Reshaping a nanobody against a bacterial HPt domain-containing protein

The target is a bacterial HPt domain-containing protein, or possibly one domain of it: MTQSGYTVTVAKDLADLIPSFMSNRRKELETLRTALAASDFEELRRLGHRMKGAGSSYGFDLVSTIGKTIEDAAKASDAATIGSNLDTYEDYLAKVEIVYE

The starting nanobody, numbered sequentially along its chain: QWQLVESGGGLVQAGGSLRLSCTASGFISSLKGVGWYRQTAGNEREWVAFISNKGAILYADSVKGRFTISRDNAKNTVYLQMNSLKPEDTAVYYCAAAEGNVSVDDDEEYDYWGQGTPVTVSS

Computed backbone of the complex, before any changes:
């Protein structure tokens, strides 16, 4: 099976929380790009750590994985890895389909 | 103006339990949600748990299975039952409430904050 999209399954009880969560992810992306443009690696580390926790808590695994990768790359001042992960994150936020069960 | 008052903090041995209360001056059913945060000196506030006015519940990974959030609308109170406490749970615990939609990871979106109740877990 070839599948190019992103799908996240979320409990129906959480449905009313998801619009705010997603809106915050789009603001987060903007803040991360600004921090990267300023080479503010301490801020990138902090934001990545928070992103990791938010993804984990809401059950959005790729958000959590990207957050951890950004946090680790920021500790190494690795701007290229951060940049590529922000591109992946932007694509994910544009394409993710949420299925409520 | 809404006011939130936390209570129930104190000193407890590792493995013990505490129940925190957050009592609001207005009807909590008119708020979008209430969350618990905790903070140690020199660190950022850490989100712990959240309950919405529709009953949606979220927990931070570090407390899942040990802490339970609940609310009693008639008493305008949100509770945090903390079981199996560890020294790492030592912090000042704050409740916070939002009138509008909020994401738990952005503590600046909460409109009202309590003054905090200290919890110390000794080893």
């Amino acid at each position: 099976m070839t599948q190019s999209g992103y799908t996240v399954t979320v409990a129906k009880d959480l449905a009313d929380l998801i619009p705010s969560f997603m809106s915050n992810r789009r603001k987060e992306l903007e803040t991360l790009r600004t921090a990267l443009a300023a080479s503010d690696f301490e801020e990138l580390r902090r934001l990545g750590h928070r992103m990791k926790g938010a993804g984990s808590s809401y059950g959005f695994d790729l958000v959590s994985t990207i957050g951890k990768t950004i946090e680790d790359a920021a500790k190494a001042s690795d701007a290229a890895t951060i940049g590529s992960n922000l591109d992946t994150y932007e694509d994910y936020l544009a394409k993710v389909e949420i299925v409520y069960e | 103006q809404w006011q939130l008052v936390e209570s129930g903090g104190g000193l407890v041995q590792a493995g013990g339990s505490l129940r925190l209360s957050c009592t609001a001056s207005g009807f909590i059913s008119s708020l979008k949600g209430v969350g618990w945060y905790r903070q140690t000196a020199g660190n950022e506030r850490e989100w712990v748990a959240f309950i919405s006015n529709k009953g949606a519940i979220l927990y931070a990974d570090s407390v899942k299975g040990r802490f339970t959030i609940s609310r009693d609308n008639a008493k305008n109170t949100v509770y945090l039952q903390m079981n199996s406490l560890k020294p790492e749970d030592t912090a000042v615990y704050y409740c916070a409430a939002a009138e509008g939609n909020v994401s738990v990871d952005d503590d600046e979106e909460y409109d009202y904050w309590g003054q905090g109740t200290p919890v110390t877990v000794s080893s």

All structures and binding effects here are computed predictions, not experimental measurements.

Problem: What happens when the starting binder takes the swaps Val102→Thr and Ser103→Leu, both in its CDR3 loop?

Solution: The modelled interface deteriorates sharply, and the starting design remains the incumbent. Leu103 adds packing against target Ser20, but Thr102 lacks the backbone hydrogen bond that Val102 makes to that serine. Binder Val104 also loses its backbone bond to target Tyr58, suggesting that the loop sits less well.

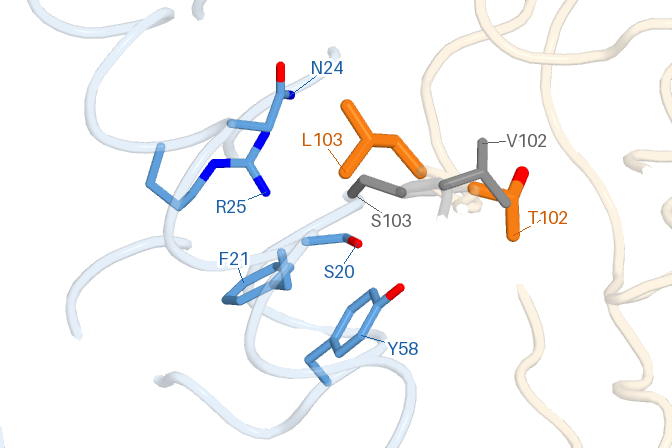
Binder swaps Val102→Thr and Ser103→Leu, with old side chains in gray, new ones in orange, and target Ser20, Phe21, Asn24, Arg25 and Tyr58 in blue. Dashes in these pictures mark polar contacts in a single prediction; a bond that most other predictions lack is treated as absent in the text.

Problem: How do Asn101→Ser and Asp106→Leu fare in the same loop?

Solution: They are predicted to impair binding. Leu106 rests against target Asn24 and Arg50, where the aspartate only grazes Asn24, and binder Glu108 gains a salt bridge to Arg50. Binder position 101 stays marginal, while Ser103 loses its packing on target Asn24. These contacts do not readily explain the decline.

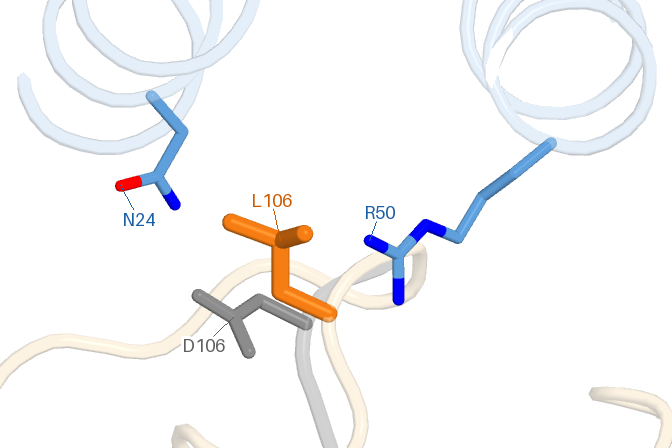
Asp106→Leu beside target Asn24 and Arg50.

Problem: What comes of pairing Tyr59→His in CDR2 with Val102→Pro in CDR3?

Solution: The modelled interface improves, making this the incumbent. Neither new residue makes much contact, and Pro102 gives up the backbone bond to target Ser20. However, binder Lys54 now forms a salt bridge with target Asp16, and binder Asn101 bonds to that aspartate's backbone. CDR2 also trades some packing on target Leu17 for Asp13. Proline may hold CDR3 in a useful shape, though this round cannot separate the swaps.

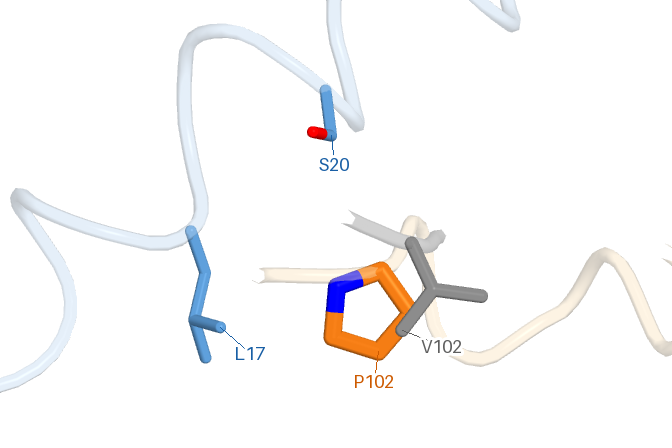
Val102→Pro beside target Leu17 and Ser20.

Problem: With His59 and Pro102 carried forward, what do Asn101→His and Val104→Met do in CDR3?

Solution: They are predicted to impair binding severely. His101 keeps a backbone bond to target Ser20 but loses asparagine's hold on target Asp16 and Leu17. Met104 still lies against target Tyr58, without valine's backbone bond. The loop appears to loosen at both points.

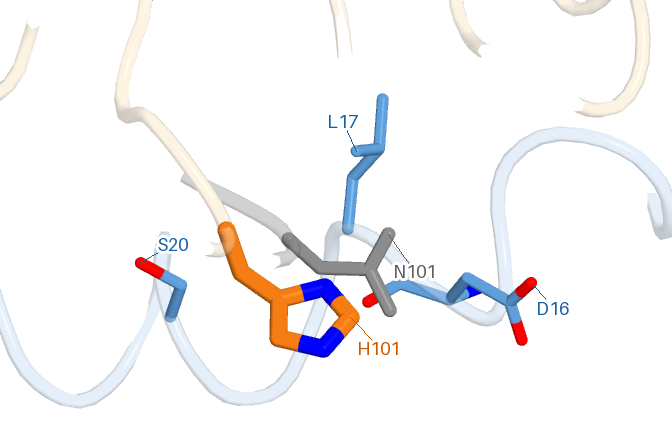
Asn101→His with target Asp16, Leu17 and Ser20.

Problem: What if Gly55→Met in CDR2 joins Asn101→Phe, Asp105→Ser and Asp106→Asn in CDR3?

Solution: The modelled interface deteriorates greatly, and the binder can no longer be placed reliably. In the incumbent, Asp105 pairs with target Arg25 and Asn101 bonds to the backbone of target Asp16. Serine lacks the charge and phenylalanine the polar side chain for those roles, which plausibly contributes.

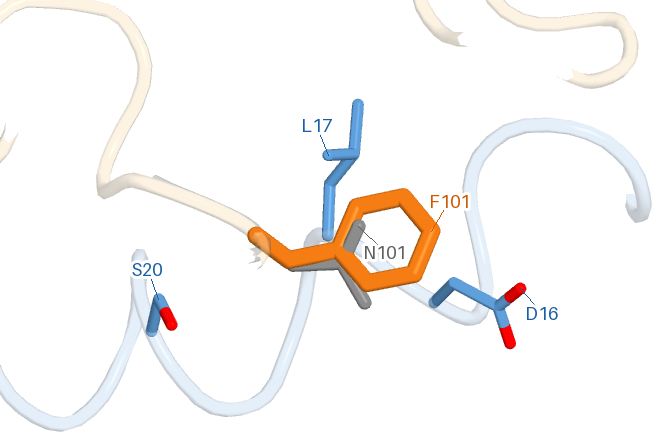
Asn101→Phe, laid onto the earlier design's pose, with target Asp16, Leu17 and Ser20.

Problem: How does the binder respond to Leu58→Lys in CDR2, plus Asn101→Leu, Ser103→Arg and Glu109→Ile in CDR3?

Solution: Predicted binding is badly impaired, with no dependable arrangement of the complex. Binder Leu58 normally nestles against target Leu14 and Tyr58, a greasy setting that probably suits lysine poorly. The other swaps may share the blame.

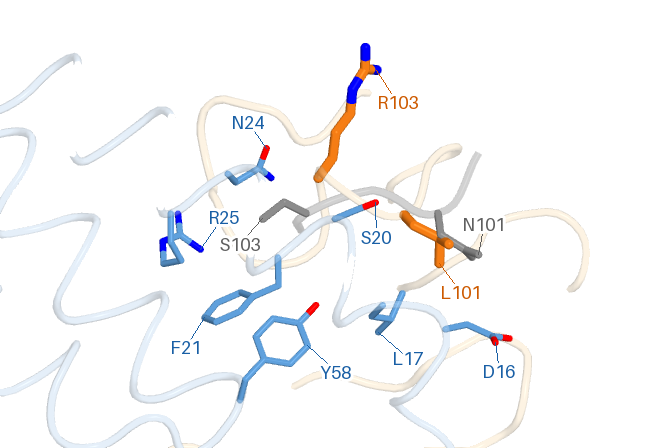
Asn101→Leu and Ser103→Arg near target Asp16, Leu17, Ser20 and Asn24.

Problem: What follows from His59→Tyr in CDR2 with Glu99→Ser, Pro102→Val and Val104→Pro in CDR3?

Solution: The modelled interface deteriorates steeply. Tyr59 gains a backbone bond to target Ser57, but Pro104, which has no amide hydrogen to donate, loses the one to target Tyr58. Binder Asn101 also lets go of target Asp16 and Leu17, consistent with Pro102 having positioned it. Binder position 99 makes no lasting contact either way.

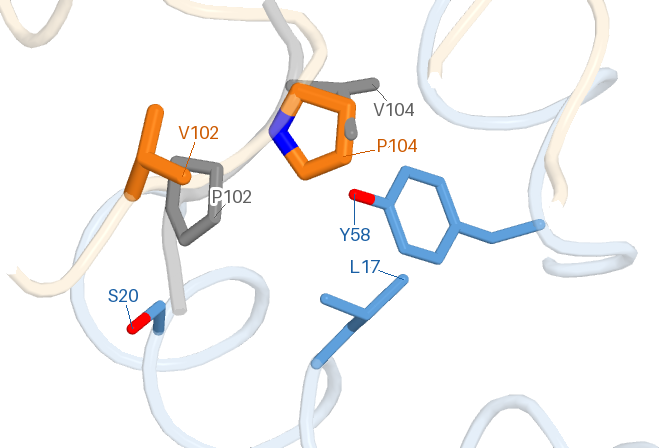
Val104→Pro and Pro102→Val with target Leu17, Ser20 and Tyr58.

Problem: What is the effect of Phe50→Met in CDR2 alongside Val104→Tyr in CDR3?

Solution: The pair is predicted to impair binding greatly, leaving the binder's placement uncertain. The incumbent sets Phe50 against target Leu17 and Val104 against target Tyr58. Flexible methionine may replace the flat ring poorly, and tyrosine may be too large for valine's space.

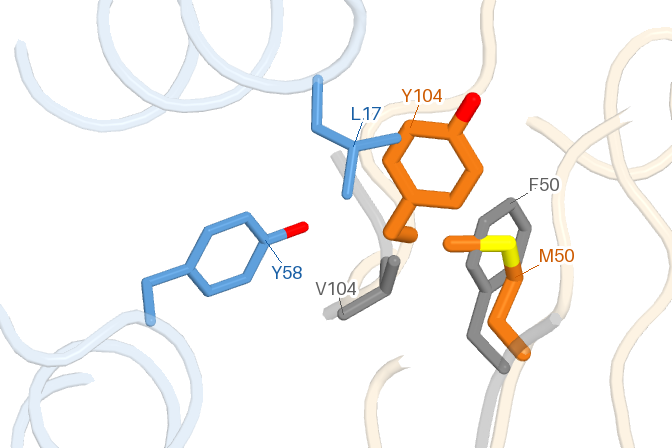
Phe50→Met and Val104→Tyr with target Leu17 and Tyr58.

Problem: Where does Leu58→Ile in CDR2 lead when combined with Asn101→Tyr, Val104→Pro and Asp107→Glu in CDR3?

Solution: The modelled interface deteriorates. Pro104 again forfeits the backbone bond to target Tyr58, and Tyr101 covers target Asp16 and Leu17 without asparagine's bond to Asp16. Ile58 adds contact with target Ser57, apparently too little to compensate. Binder Glu107, like the aspartate, finds no steady partner.

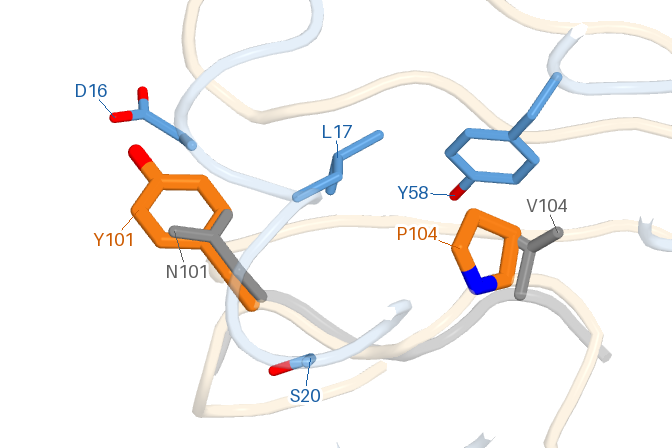
Asn101→Tyr and Val104→Pro with target Asp16, Leu17, Ser20 and Tyr58.

Problem: What about Ala56→Phe and Leu58→Val in CDR2, with Val104→Trp and Asp106→Thr in CDR3?

Solution: This round is predicted to impair binding heavily and yields no trustworthy pose. Large rings replace the compact Ala56, which touches target Asp13, and Val104, which touches target Tyr58. Crowding is a reasonable guess, though no swap is tested alone.

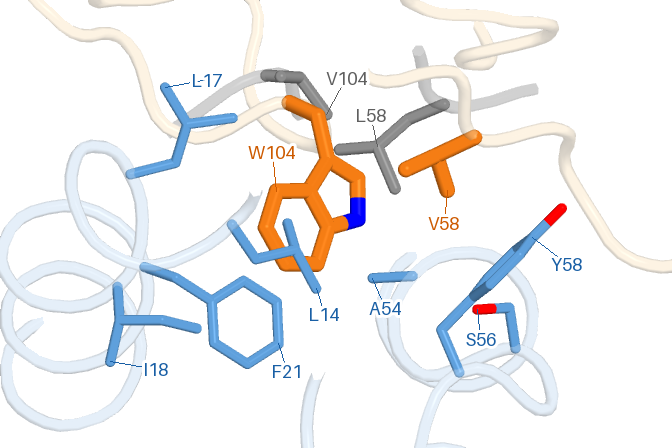
Val104→Trp and Leu58→Val near target Leu14, Leu17, Phe21 and Tyr58.

Problem: How does Phe50→Ile in CDR2 fare with Ser103→Arg, Val104→Tyr and Asp105→Ser in CDR3?

Solution: The modelled interface deteriorates drastically, and no convincing placement emerges. The replaced residues contact target Leu17, Ser20, Asn24 and Tyr58 and supply the salt bridge to target Arg25, so shape and charge pairing probably suffer together.

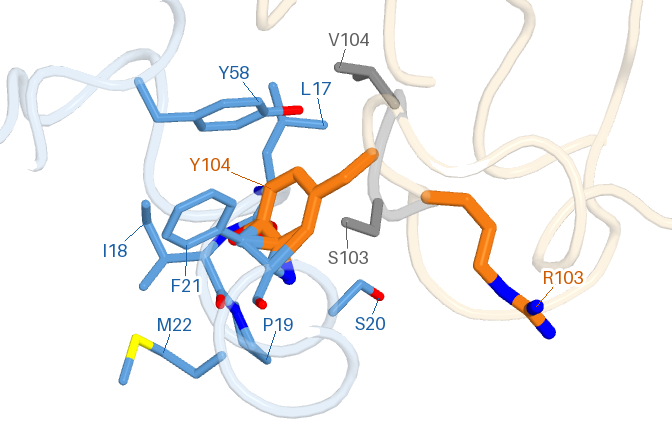
Ser103→Arg and Val104→Tyr near target Leu17, Ser20, Phe21 and Tyr58.

Problem: What do Ala56→Gly in CDR2 and Asn101→Gln in CDR3 change?

Solution: They are predicted to impair binding sharply. Glycine removes the methyl group that meets target Asp13. Gln101 preserves asparagine's hydrogen bonds but leaves target Leu17, and binder Ser103 and Asp106 slip off target Asn24. A new bond from binder Glu109 to target Ser20 seems a poor exchange for that packing.

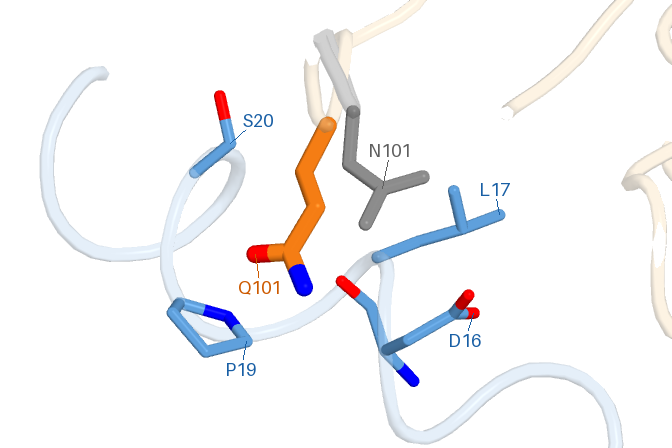
Asn101→Gln with target Asp16, Leu17, Pro19 and Ser20.

Problem: What happens with His59→Tyr in CDR2 and Asn101→Tyr in CDR3?

Solution: The modelled interface improves, and both swaps enter the incumbent. Tyr101 hydrogen-bonds to target Asp16 while retaining the packing on Asp16 and Leu17 and the backbone bond to Ser20. Tyr59 makes a backbone bond to target Ser57, which histidine only brushes. Each tyrosine appears earlier in a losing round containing Val104→Pro, so companion swaps may have masked a benefit.

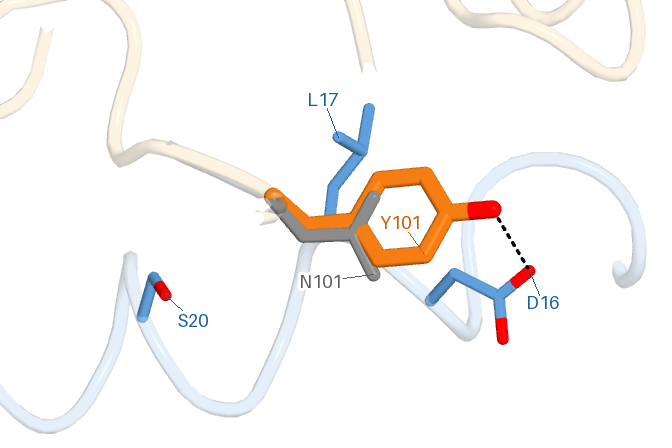
Asn101→Tyr with target Asp16, Leu17 and Ser20.

Problem: On this incumbent, how do Pro102→Val and Asp105→Tyr in CDR3 play out?

Solution: Predicted binding is severely impaired, and the pose becomes unreliable. Tyrosine cannot reproduce the salt bridge from Asp105 to target Arg25, and removing proline may relax the loop. Either could contribute.

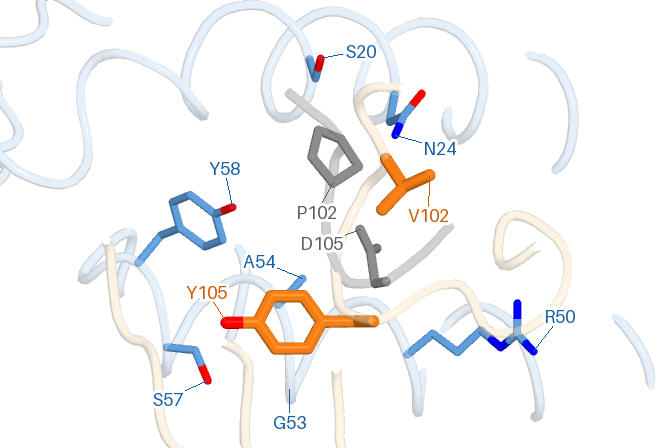
Asp105→Tyr and Pro102→Val near target Ser20, Asn24, Arg50, Ala54 and Tyr58.

Problem: What results from Ser52→Thr, Ile57→Thr and Leu58→Ile in CDR2, plus Gly100→Lys in CDR3?

Solution: The set is predicted to improve binding and is carried forward whole. Thr52, a methyl group larger than serine, reaches target Leu17. Ile58 keeps contact with target Tyr58 while exchanging Leu14 and Leu17 for Ser57. Binder Val104 now also meets target Leu17, and binder Asp106 bonds to target Asn24. Thr57 and Lys100 make little or no contact, so a closer fit elsewhere seems the likelier explanation.

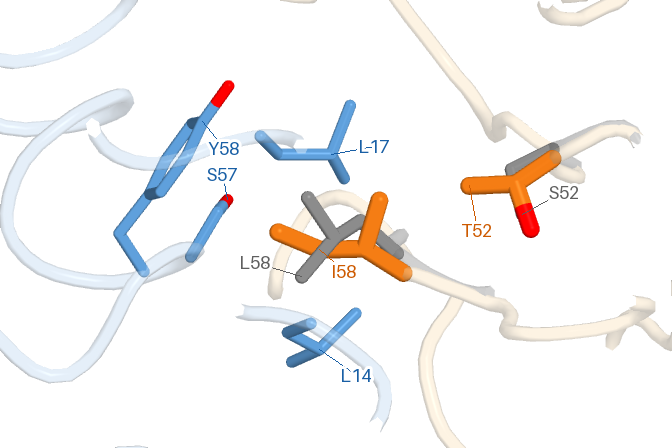
Leu58→Ile and Ser52→Thr with target Leu14, Leu17, Ser57 and Tyr58.

Problem: What do Thr52→Ser and Ile58→Val do in CDR2?

Solution: The modelled interface deteriorates. Each side chain sheds a carbon: Ser52 loses target Leu17, and Val58 keeps target Ser57 but loses Tyr58. This supports a role for nonpolar reach at one or both positions.

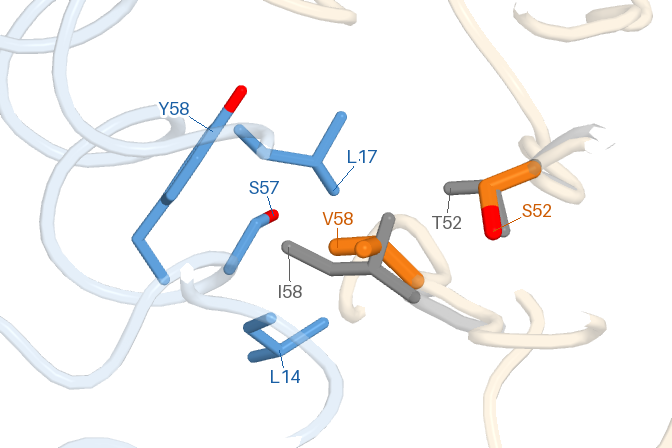
Ile58→Val and Thr52→Ser with target Leu14, Leu17, Ser57 and Tyr58.

Problem: How do Phe50→Trp, Thr52→Met and Thr57→Tyr in CDR2 fare with Asp106→Tyr in CDR3?

Solution: They are predicted to impair binding greatly. Trp50 and Met52 still cover target Leu17, and Met52 adds Leu14. Tyr106 reaches target Arg50 but drops the hydrogen bond to target Asn24, while binder Tyr101 loses its bond to target Asp16. Extra bulk apparently cannot replace those polar contacts.

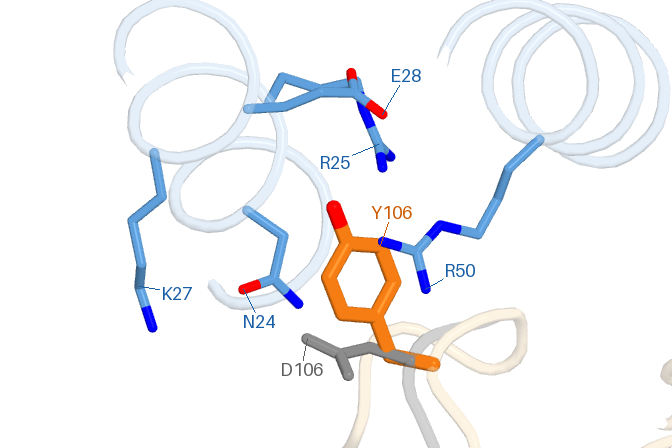
Asp106→Tyr with target Asn24, Arg25, Lys27, Glu28 and Arg50.

The best design overall carries Ser52→Thr, Ile57→Thr, Leu58→Ile, Gly100→Lys, Asn101→Tyr and Val102→Pro. Its interface is confidently modelled, and it is predicted to bind far better than the starting nanobody.

Its sequence: QWQLVESGGGLVQAGGSLRLSCTASGFISSLKGVGWYRQTAGNEREWVAFITNKGATIYADSVKGRFTISRDNAKNTVYLQMNSLKPEDTAVYYCAAAEKYPSVDDDEEYDYWGQGTPVTVSS

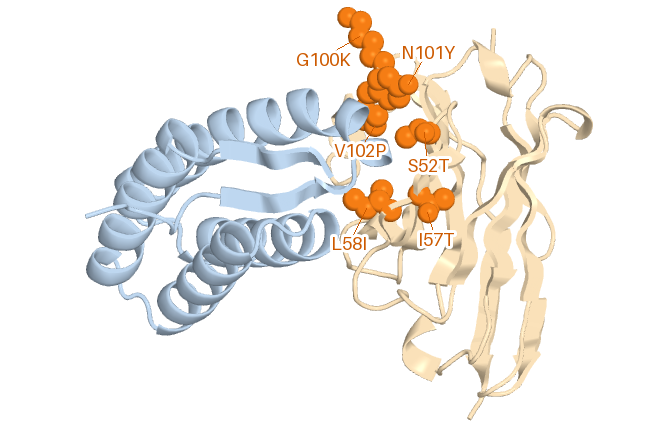
The whole final complex, with the target in pale blue, the binder in pale orange and side chains that differ from the start as orange spheres.

The predictions favor a binder that fits closely around target Leu17 and Tyr58. That means aromatic rings at binder Phe50 and Tyr101, and compact, branched side chains at Thr52, Ile58 and Val104. Pro102 seems to contribute through loop shape.

Polar contacts surround this patch. Binder Lys54 and Tyr101 engage target Asp16, binder Asp105 pairs with target Arg25, and binder Asp106 and Glu109 bond to target Asn24. Backbone bonds link binder Tyr59, Tyr101 and Val104 to target Ser57, Ser20 and Tyr58, respectively. The framework's Glu44, Trp47 and Asp61 meet target Arg46, Ser57 and Ser56, though no round varies them.

On the binder, the predictions disfavor proline or larger side chains at 104, losing the acids at 105 and 106, enlarging Ser103, replacing Phe50 or Ala56, and shortening or charging position 58. Every round combines swaps, so these preferences are inferences, but together they favor adding packing where the existing salt bridges and the backbone bond to target Tyr58 survive.